# Nanobody substitutions against FagA

Target, the FagA protein from Aquabacterium (possibly a single domain): MERWDFLAMRVRCALYPDDPRVIDQLFTMGGWLHDSGDACAWDVAHRTANVLMDTAEDTALPWQWRCQCLDQVARPLGVMQHIGRMSDAPPHMSSEYRRITQALVQRLSALEIHRESW

Starting nanobody: EVQLVESGGGLVQPGGSLRLSCAASDYTLSTLDVGWYRQAPGKGREFVAAIFWDGDTNYADSVKGRFTISRDNSKNTVYLQMNSLRAEDTAVYYCAARDPDDWFWKYWGQGTQVTVSS

Backbone model:
């Protein structure tokens, strides 16, 4: 988690706006934490999606960086959608996961429409 | 359907070495993440190592410095070199593959037995 937090800060603050590899590294680190059992997949995927969405929406950041983050939001959302469809979670948890995921999908759709007007 | 086939398992003395292979027919592994898991009798399946589509690797702490995962795209094969083997490494070793955007392993092999015993 600590290394994930450092990557998240680099993405959120656009510390290296000419090197988009950190965006991929953030997503990949989430997968590593899940593979090793060190983190809950939902928690990391949800946090990753929010980092990318918040960054894409931050008009103080370079436009190109915002677009690169937006292009990558679908990846952690896909993980969240997969978890929301799994039948081994408690029913109220599955419903909550799908509700949160759907809200982020709507947020993404709205932002994609805005980008097309740019 | 992707078929993964493990090979190279066997009986070895403590401190010995083995190299496991994971090969696929009818599908190219070079675009996938490939990983190794193991399951000892009476225990859950445990992450061992992974090699990602871009060549990055991840290892469980218990095997760092002793095991090396590698990929040979010309042979469509992923290897796990296991050195300094210990009794606790005794397990069935499974190869797995997934698309790089997934955190959940989609394809699994049938497993190969590794036994470390004097």
């Amino acid at each position: 988690m600590e290394r994930w937090d450092f990557l998240a800060m680099r993405v959120r603050c656009a510390l290296y706006p000419d090197d988009p590899r950190v965006i991929d590294q953030l997503f990949t680190m989430g997968g590593w934490l899940h593979d090793s059992g060190d983190a809950c997949a939902w928690d990391v995927a949800h946090r990753t999606a929010n980092v990318l969405m918040d960054t894409a929406e931050d008009t103080a950041l370079p436009w190109q960086w915002r677009c690169q983050c937006l292009d990558q939001v679908a990846r952690p959302l896909g993980v969240m959608q997969h978890i929301g469809r799994m039948s081994d979670a408690p029913p109220h948890m599955s419903s909550e996961y799908r509700r949160i995921t759907q809200a982020l999908v709507q947020r993404l759709s709205a932002l994609e429409i805005h980008r097309e007007s740019w | 359907e992707v078929q993964l086939v493990e090979s190279g398992g066997g009986l070895v003395q403590p401190g010995g070495s083995l190299r496991l292979s994971c090969a696929a027919s009818d599908y190219t592994l070079s675009t996938l993440d490939v990983g190794w898991y193991r399951q000892a009798p009476g225990k859950g399946r445990e992450f061992v190592a992974a090699i990602f589509w871009d060549g990055d690797t991840n290892y469980a702490d218990s095997v760092k410095g002793r095991f090396t995962i590698s990929r040979d795209n010309s042979k469509n094969t992923v290897y796990l070199q296991m050195n300094s083997l210990r009794a606790e490494d005794t397990a069935v070793y499974y190869c797995a593959a997934r698309d790089p955007d997934d955190w959940f392993w989609k394809y699994w092999g049938q497993g190969t037995q590794v036994t470390v015993s004097s």

The site lay mostly on FagA's helices, from Asp24 to Ala45 and from Arg75 to Ile83, with Met86 in a loop. The binder met it through CDR3, CDR2 and framework Phe47. Numbering is sequential along each chain, not an antibody scheme. All structures and binding effects were computed, not measured.

## CDR3 against the helices

In trial 1, asparagine in place of Arg98 made a far weaker predicted binder than the starting design. This CDR3 arginine had formed a salt bridge with the target's Asp35, which a short, neutral amide cannot reproduce. The variant had no reliable pose.

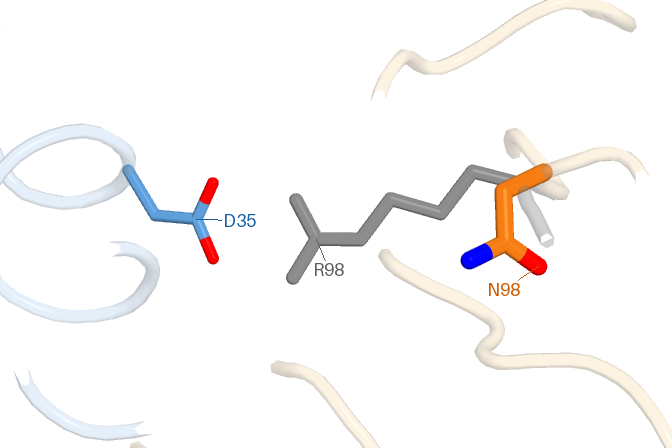
Asparagine in place of Arg98 near target Asp35, overlaid on the earlier pose, with the old side chain gray, the new one orange and the target blue. These views use one predicted model apiece and draw its polar contacts as dashes; the description keeps to bonds found in a majority of the models.

Given methionine in place of Phe104 in trial 2, predicted binding dropped. The CDR3 ring had rested against the target's His34, Val79, His82 and Ile83. Methionine is also hydrophobic, but may have lacked the flat, rigid shape for that patch; its placement was uncertain.

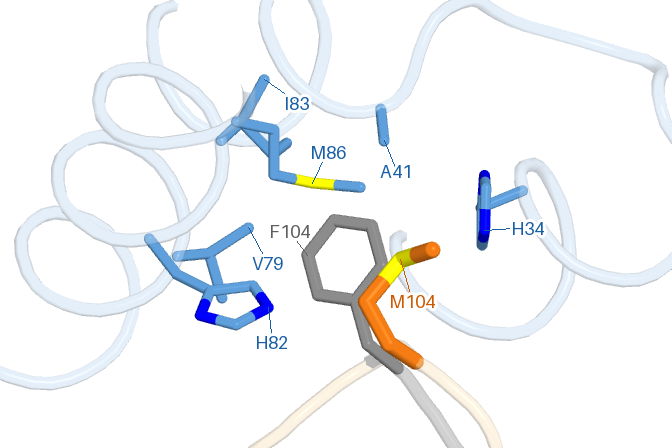
Methionine in place of Phe104, with target His34, Val79, His82 and Ile83.

Benchmarked against the running best, trial 3's glycine in place of Trp103 ranked far lower for predicted binding. The CDR3 indole had lain against the target's Phe27, Gly30, Gly31, Ala41, Val44, Ala45 and Val79. These mostly small residues leave room for a large ring, so removing it probably emptied a hydrophobic hollow. No dependable pose emerged.

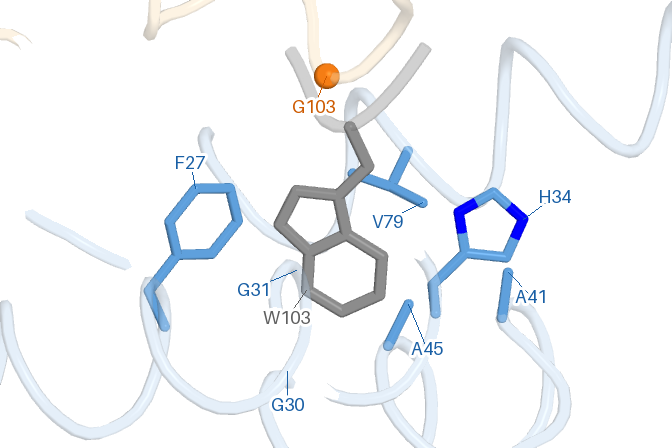
Glycine in place of Trp103, overlaid on the earlier pose, with target Phe27, Gly30, Gly31 and Val79.

## CDR2 beside the target's Trp32

Trial 4 put glutamate in place of Phe52 and valine in place of Asp54, both in CDR2: predicted binding improved greatly. Phe52 had only leaned on the target's Trp32, whereas Glu52 also hydrogen-bonded to it and reached the target's Thr28. Position 54 had no lasting contact before or after. In CDR3, Asp102 gained a hydrogen bond to target His82, and Phe104 reached target Met86. A carboxylate suits an indole NH, but neither substitution was tested alone. Both entered the running best.

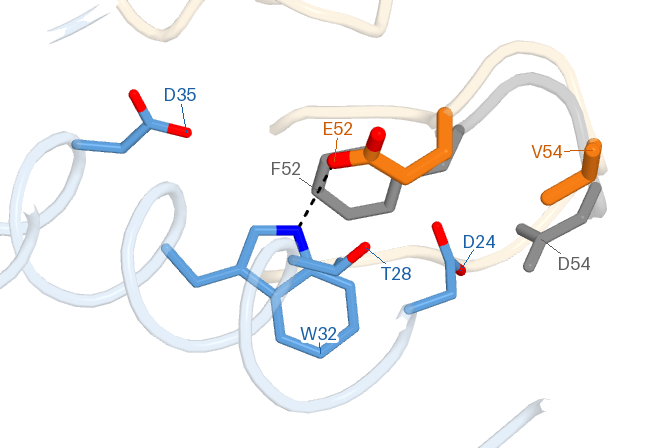
Glutamate in place of Phe52 and valine in place of Asp54, with target Asp24, Thr28 and Trp32.

## The CDR3 patch and nearby CDR2

With lysine in place of Arg98 and phenylalanine in place of Trp103, trial 5 was expected to bind far more weakly than the running best. No trustworthy pose remained. Lysine keeps the charge but lacks arginine's forked reach toward target Asp35. Phenylalanine lacks the indole NH, the likely donor in a hydrogen bond Trp103 now made to the backbone of target Phe27. Either change could have been responsible.

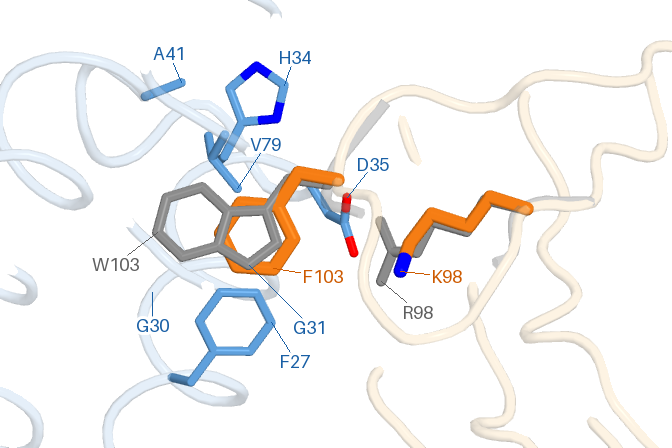
Lysine in place of Arg98 and phenylalanine in place of Trp103, overlaid on the earlier pose, with target Phe27 and Asp35.

In trial 6, given tyrosine in place of Asn58 and threonine in place of Phe104, modelled binding fell steeply. CDR2's Asn58 had touched the target's Trp32, while Phe104 had covered its His34, Ala41, His82, Ile83 and Met86. Small, polar threonine seemed ill suited to that surface, though without a firm pose, crowding by tyrosine could not be excluded.

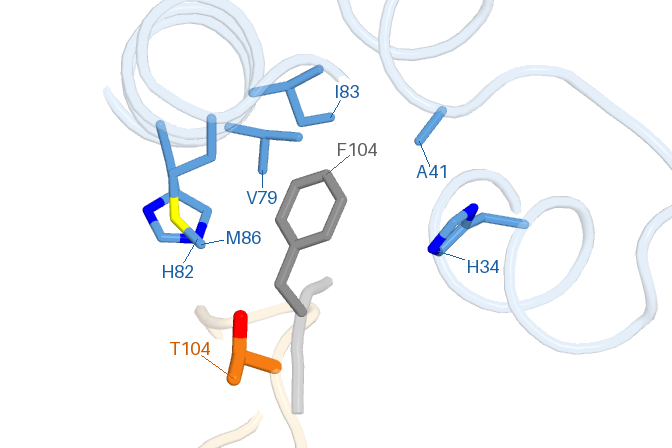
Threonine in place of Phe104, with target His34, His82, Ile83 and Met86.

Trial 7, with lysine in place of Arg98 and isoleucine in place of Trp103, ranked far below the running best for predicted binding. Neither the salt bridge to target Asp35 nor the packing around target Phe27 could be placed with confidence. Isoleucine is hydrophobic, but offers neither a broad face nor a side-chain hydrogen bond.

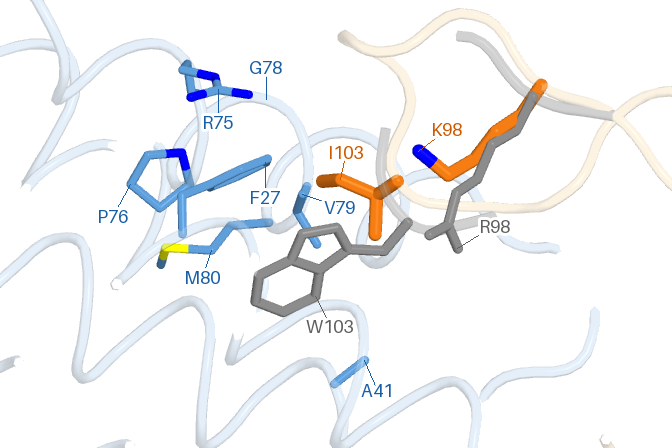
Lysine in place of Arg98 and isoleucine in place of Trp103, overlaid on the earlier pose, with target Phe27, Ala41 and Val79.

Trial 8 put glutamate in place of Asp101 and leucine in place of Phe104: computed binding deteriorated sharply. CDR3's Asp101 had paired with the target's Arg75. Glutamate's extra carbon may have misplaced the charge, or leucine may have fitted poorly between target His34 and His82. The uncertain pose settled neither possibility.

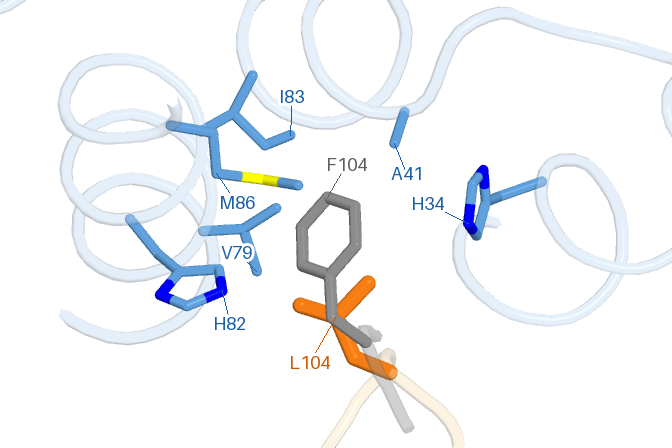
Leucine in place of Phe104, with target His34, His82, Ile83 and Met86.

Lysine in place of Glu52 with glycine in place of Phe104 made trial 9 a weaker predicted binder. Lys52 still touched target Thr28 but lost Trp32, and Gly104 only grazed target His34. The binder's Asp102 also lost its hydrogen bond to target His82. New hydrogen bonds, from framework Tyr37 to the backbone of target Asp35 and from the Trp103 backbone to target His34, apparently did not compensate.

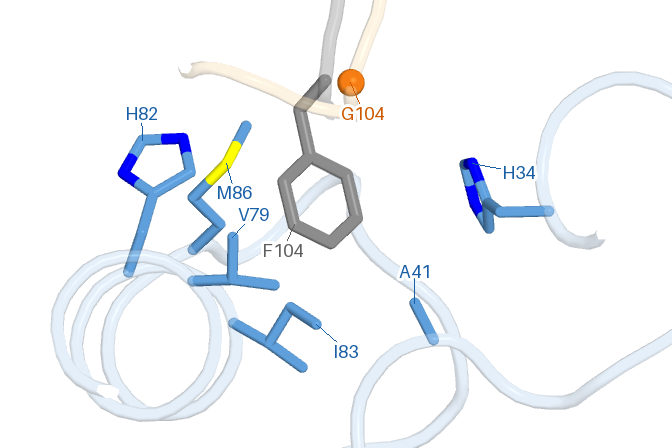
Glycine in place of Phe104, with target His34, His82, Ile83 and Met86.

## CDR2 near the target's Asp24

Given arginine in place of Val54 and tyrosine in place of Thr57 in trial 10, predicted binding rose. Where valine had made no lasting contact, Arg54 formed a salt bridge with the target's Asp24, although it also approached the like-charged target Arg75. CDR2 position 57 only brushed target Trp32 with either side chain. The bridge may have helped, but its share was not isolated. Both substitutions were carried forward.

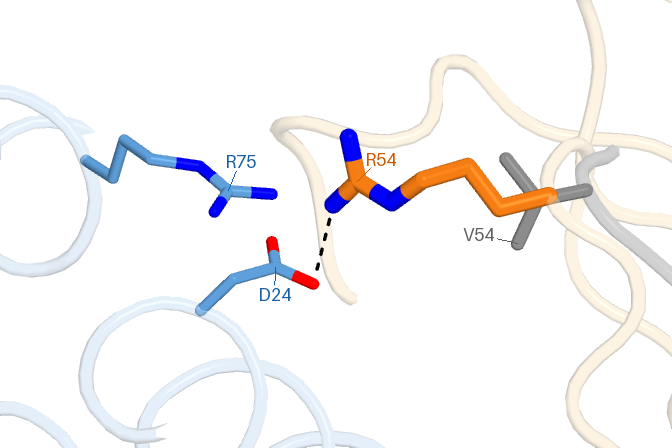
Arginine in place of Val54, with target Asp24 and Arg75.

## Across the three loops

Against this running best, trial 11's glutamine in place of Trp103 ranked far lower for predicted binding, with no settled pose. Glutamine can donate a hydrogen bond, as Trp103 had to the backbone of target Phe27, but cannot supply its nonpolar surface. A donor alone appeared insufficient.

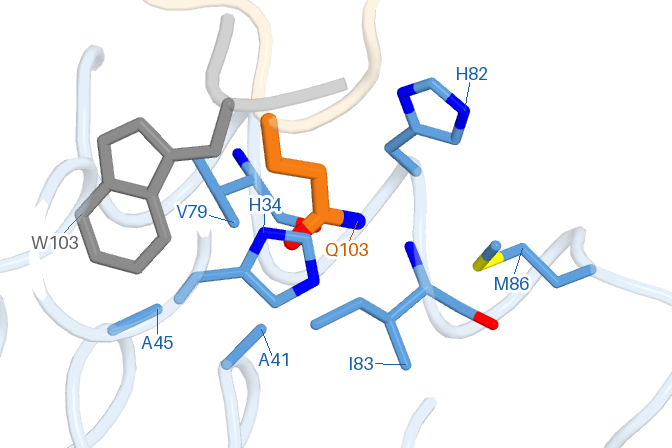
Glutamine in place of Trp103, overlaid on the earlier pose, with target His34, Ala41, Ala45 and Val79.

Trial 12 put serine in place of Asp33, in CDR1: modelled binding improved. Neither side chain made a persistent contact with FagA, so the contacts did not explain the gain. Ser33 joined the running best.

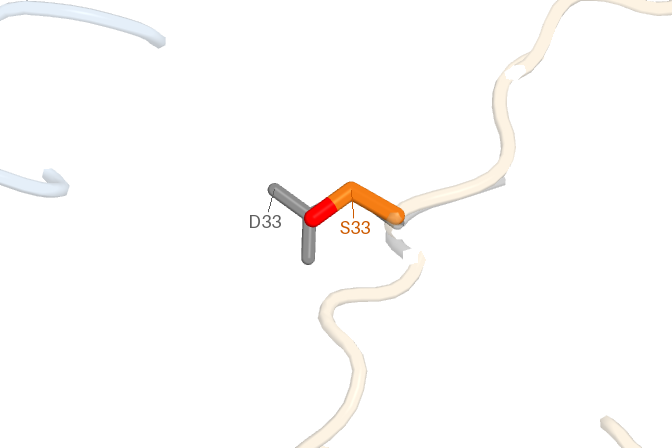
Serine in place of Asp33, with no target residue close enough to draw.

With serine in place of Trp103 and isoleucine in place of Trp105, trial 13 was a far weaker predicted binder. CDR3's Trp105 had both pressed against and hydrogen-bonded to the target's Asp35, a bond isoleucine's side chain cannot make. Serine probably left the hollow beside target Phe27 unfilled. The pose was unreliable, and the two effects were inseparable.

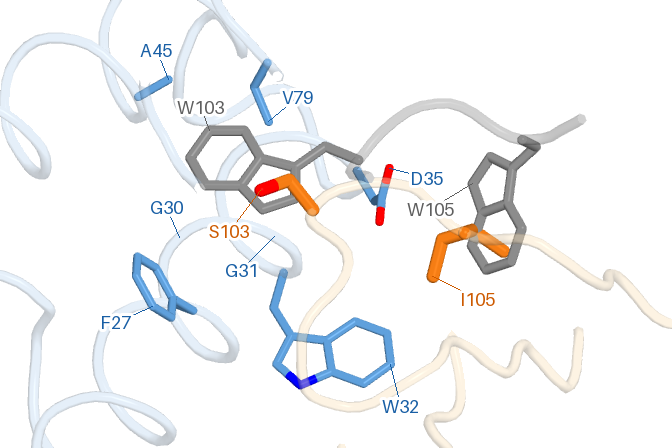
Serine in place of Trp103 and isoleucine in place of Trp105, with target Phe27, Asp35 and Val79.

Given asparagine in place of Arg54 and methionine in place of Asn58 in trial 14, predicted binding stayed about level. Arg54 by now only skimmed target Asp24, as did Asn54, suggesting that the earlier salt bridge was dispensable. Met58 lay against target Trp32 as Asn58 had. The running best was kept.

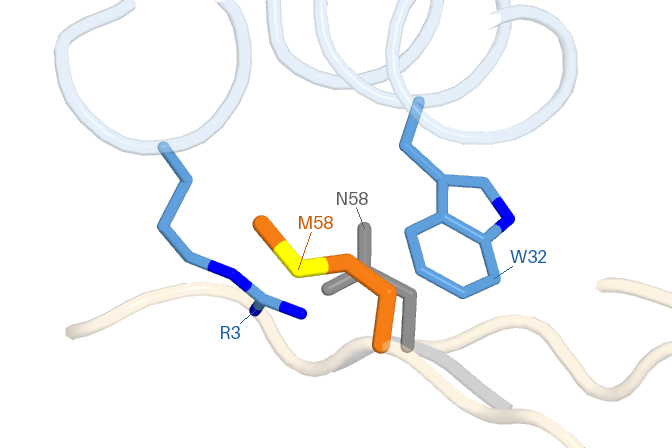
Methionine in place of Asn58, with target Arg3 and Trp32.

Trial 15, with glutamine in place of Arg98 and tyrosine in place of Trp103, ranked far lower for computed binding than the running best. Glutamine removed the charge facing target Asp35, while tyrosine offered the hollow a smaller ring with a differently placed donor. With no convincing pose, neither could be singled out.

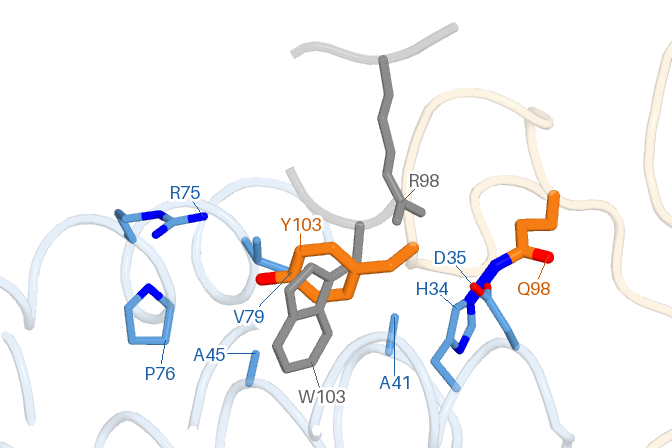
Glutamine in place of Arg98 and tyrosine in place of Trp103, with target Asp35, Ala41, Ala45 and Val79.

Trial 16 again put lysine in place of Arg98 and isoleucine in place of Trp103: predicted binding deteriorated sharply. As in trial 7, no secure pose was found, so the intervening CDR1 and CDR2 substitutions apparently could not offset disturbing the contacts at target Asp35 and Phe27.

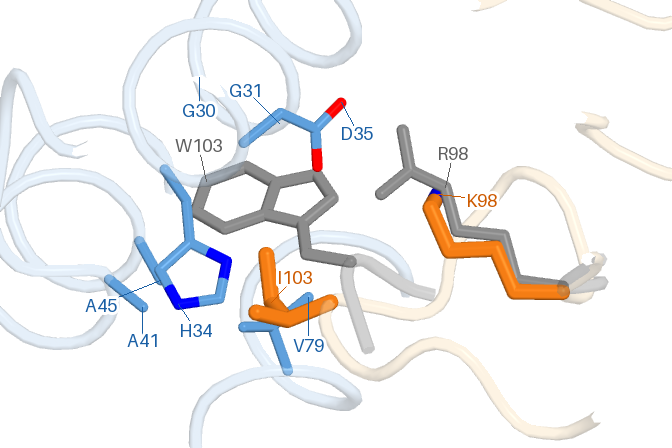
Lysine in place of Arg98 and isoleucine in place of Trp103, overlaid on the earlier pose, with target Gly30, Gly31, Asp35 and Val79.

## The whole interface

The best design came from trial 12 and carried Ser33, Glu52, Arg54 and Tyr57. It had a confidently modelled interface and was predicted to bind far better than the start.

Final sequence: EVQLVESGGGLVQPGGSLRLSCAASDYTLSTLSVGWYRQAPGKGREFVAAIEWRGDYNYADSVKGRFTISRDNSKNTVYLQMNSLRAEDTAVYYCAARDPDDWFWKYWGQGTQVTVSS

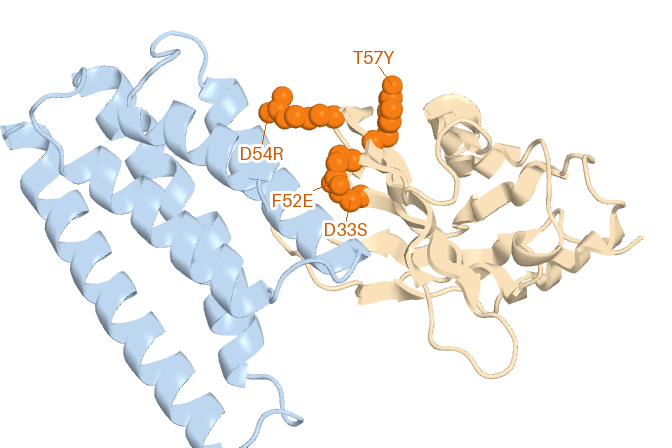
The final complex, with the target pale blue, the binder pale orange and side chains differing from the start as orange spheres.

Against FagA, the predictions favored keeping the binder's CDR3 intact: tryptophan at 103 for the hollow by target Phe27, phenylalanine at 104 for the patch around target His82 and Ile83, and arginine at 98 opposite target Asp35. Each suffered even from single substitutions. Asp101 facing target Arg75 and Trp105 beside target Asp35 also looked worth keeping, though they were changed only in pairs.

The room for change lay elsewhere in the binder. The favored design had glutamate at 52, hydrogen-bonded to target Trp32, and serine at 33, while positions 54 and 58 tolerated some variation. The predictions argued against shrinking CDR3's aromatic side chains, swapping them for flexible or polar ones, or neutralizing position 98.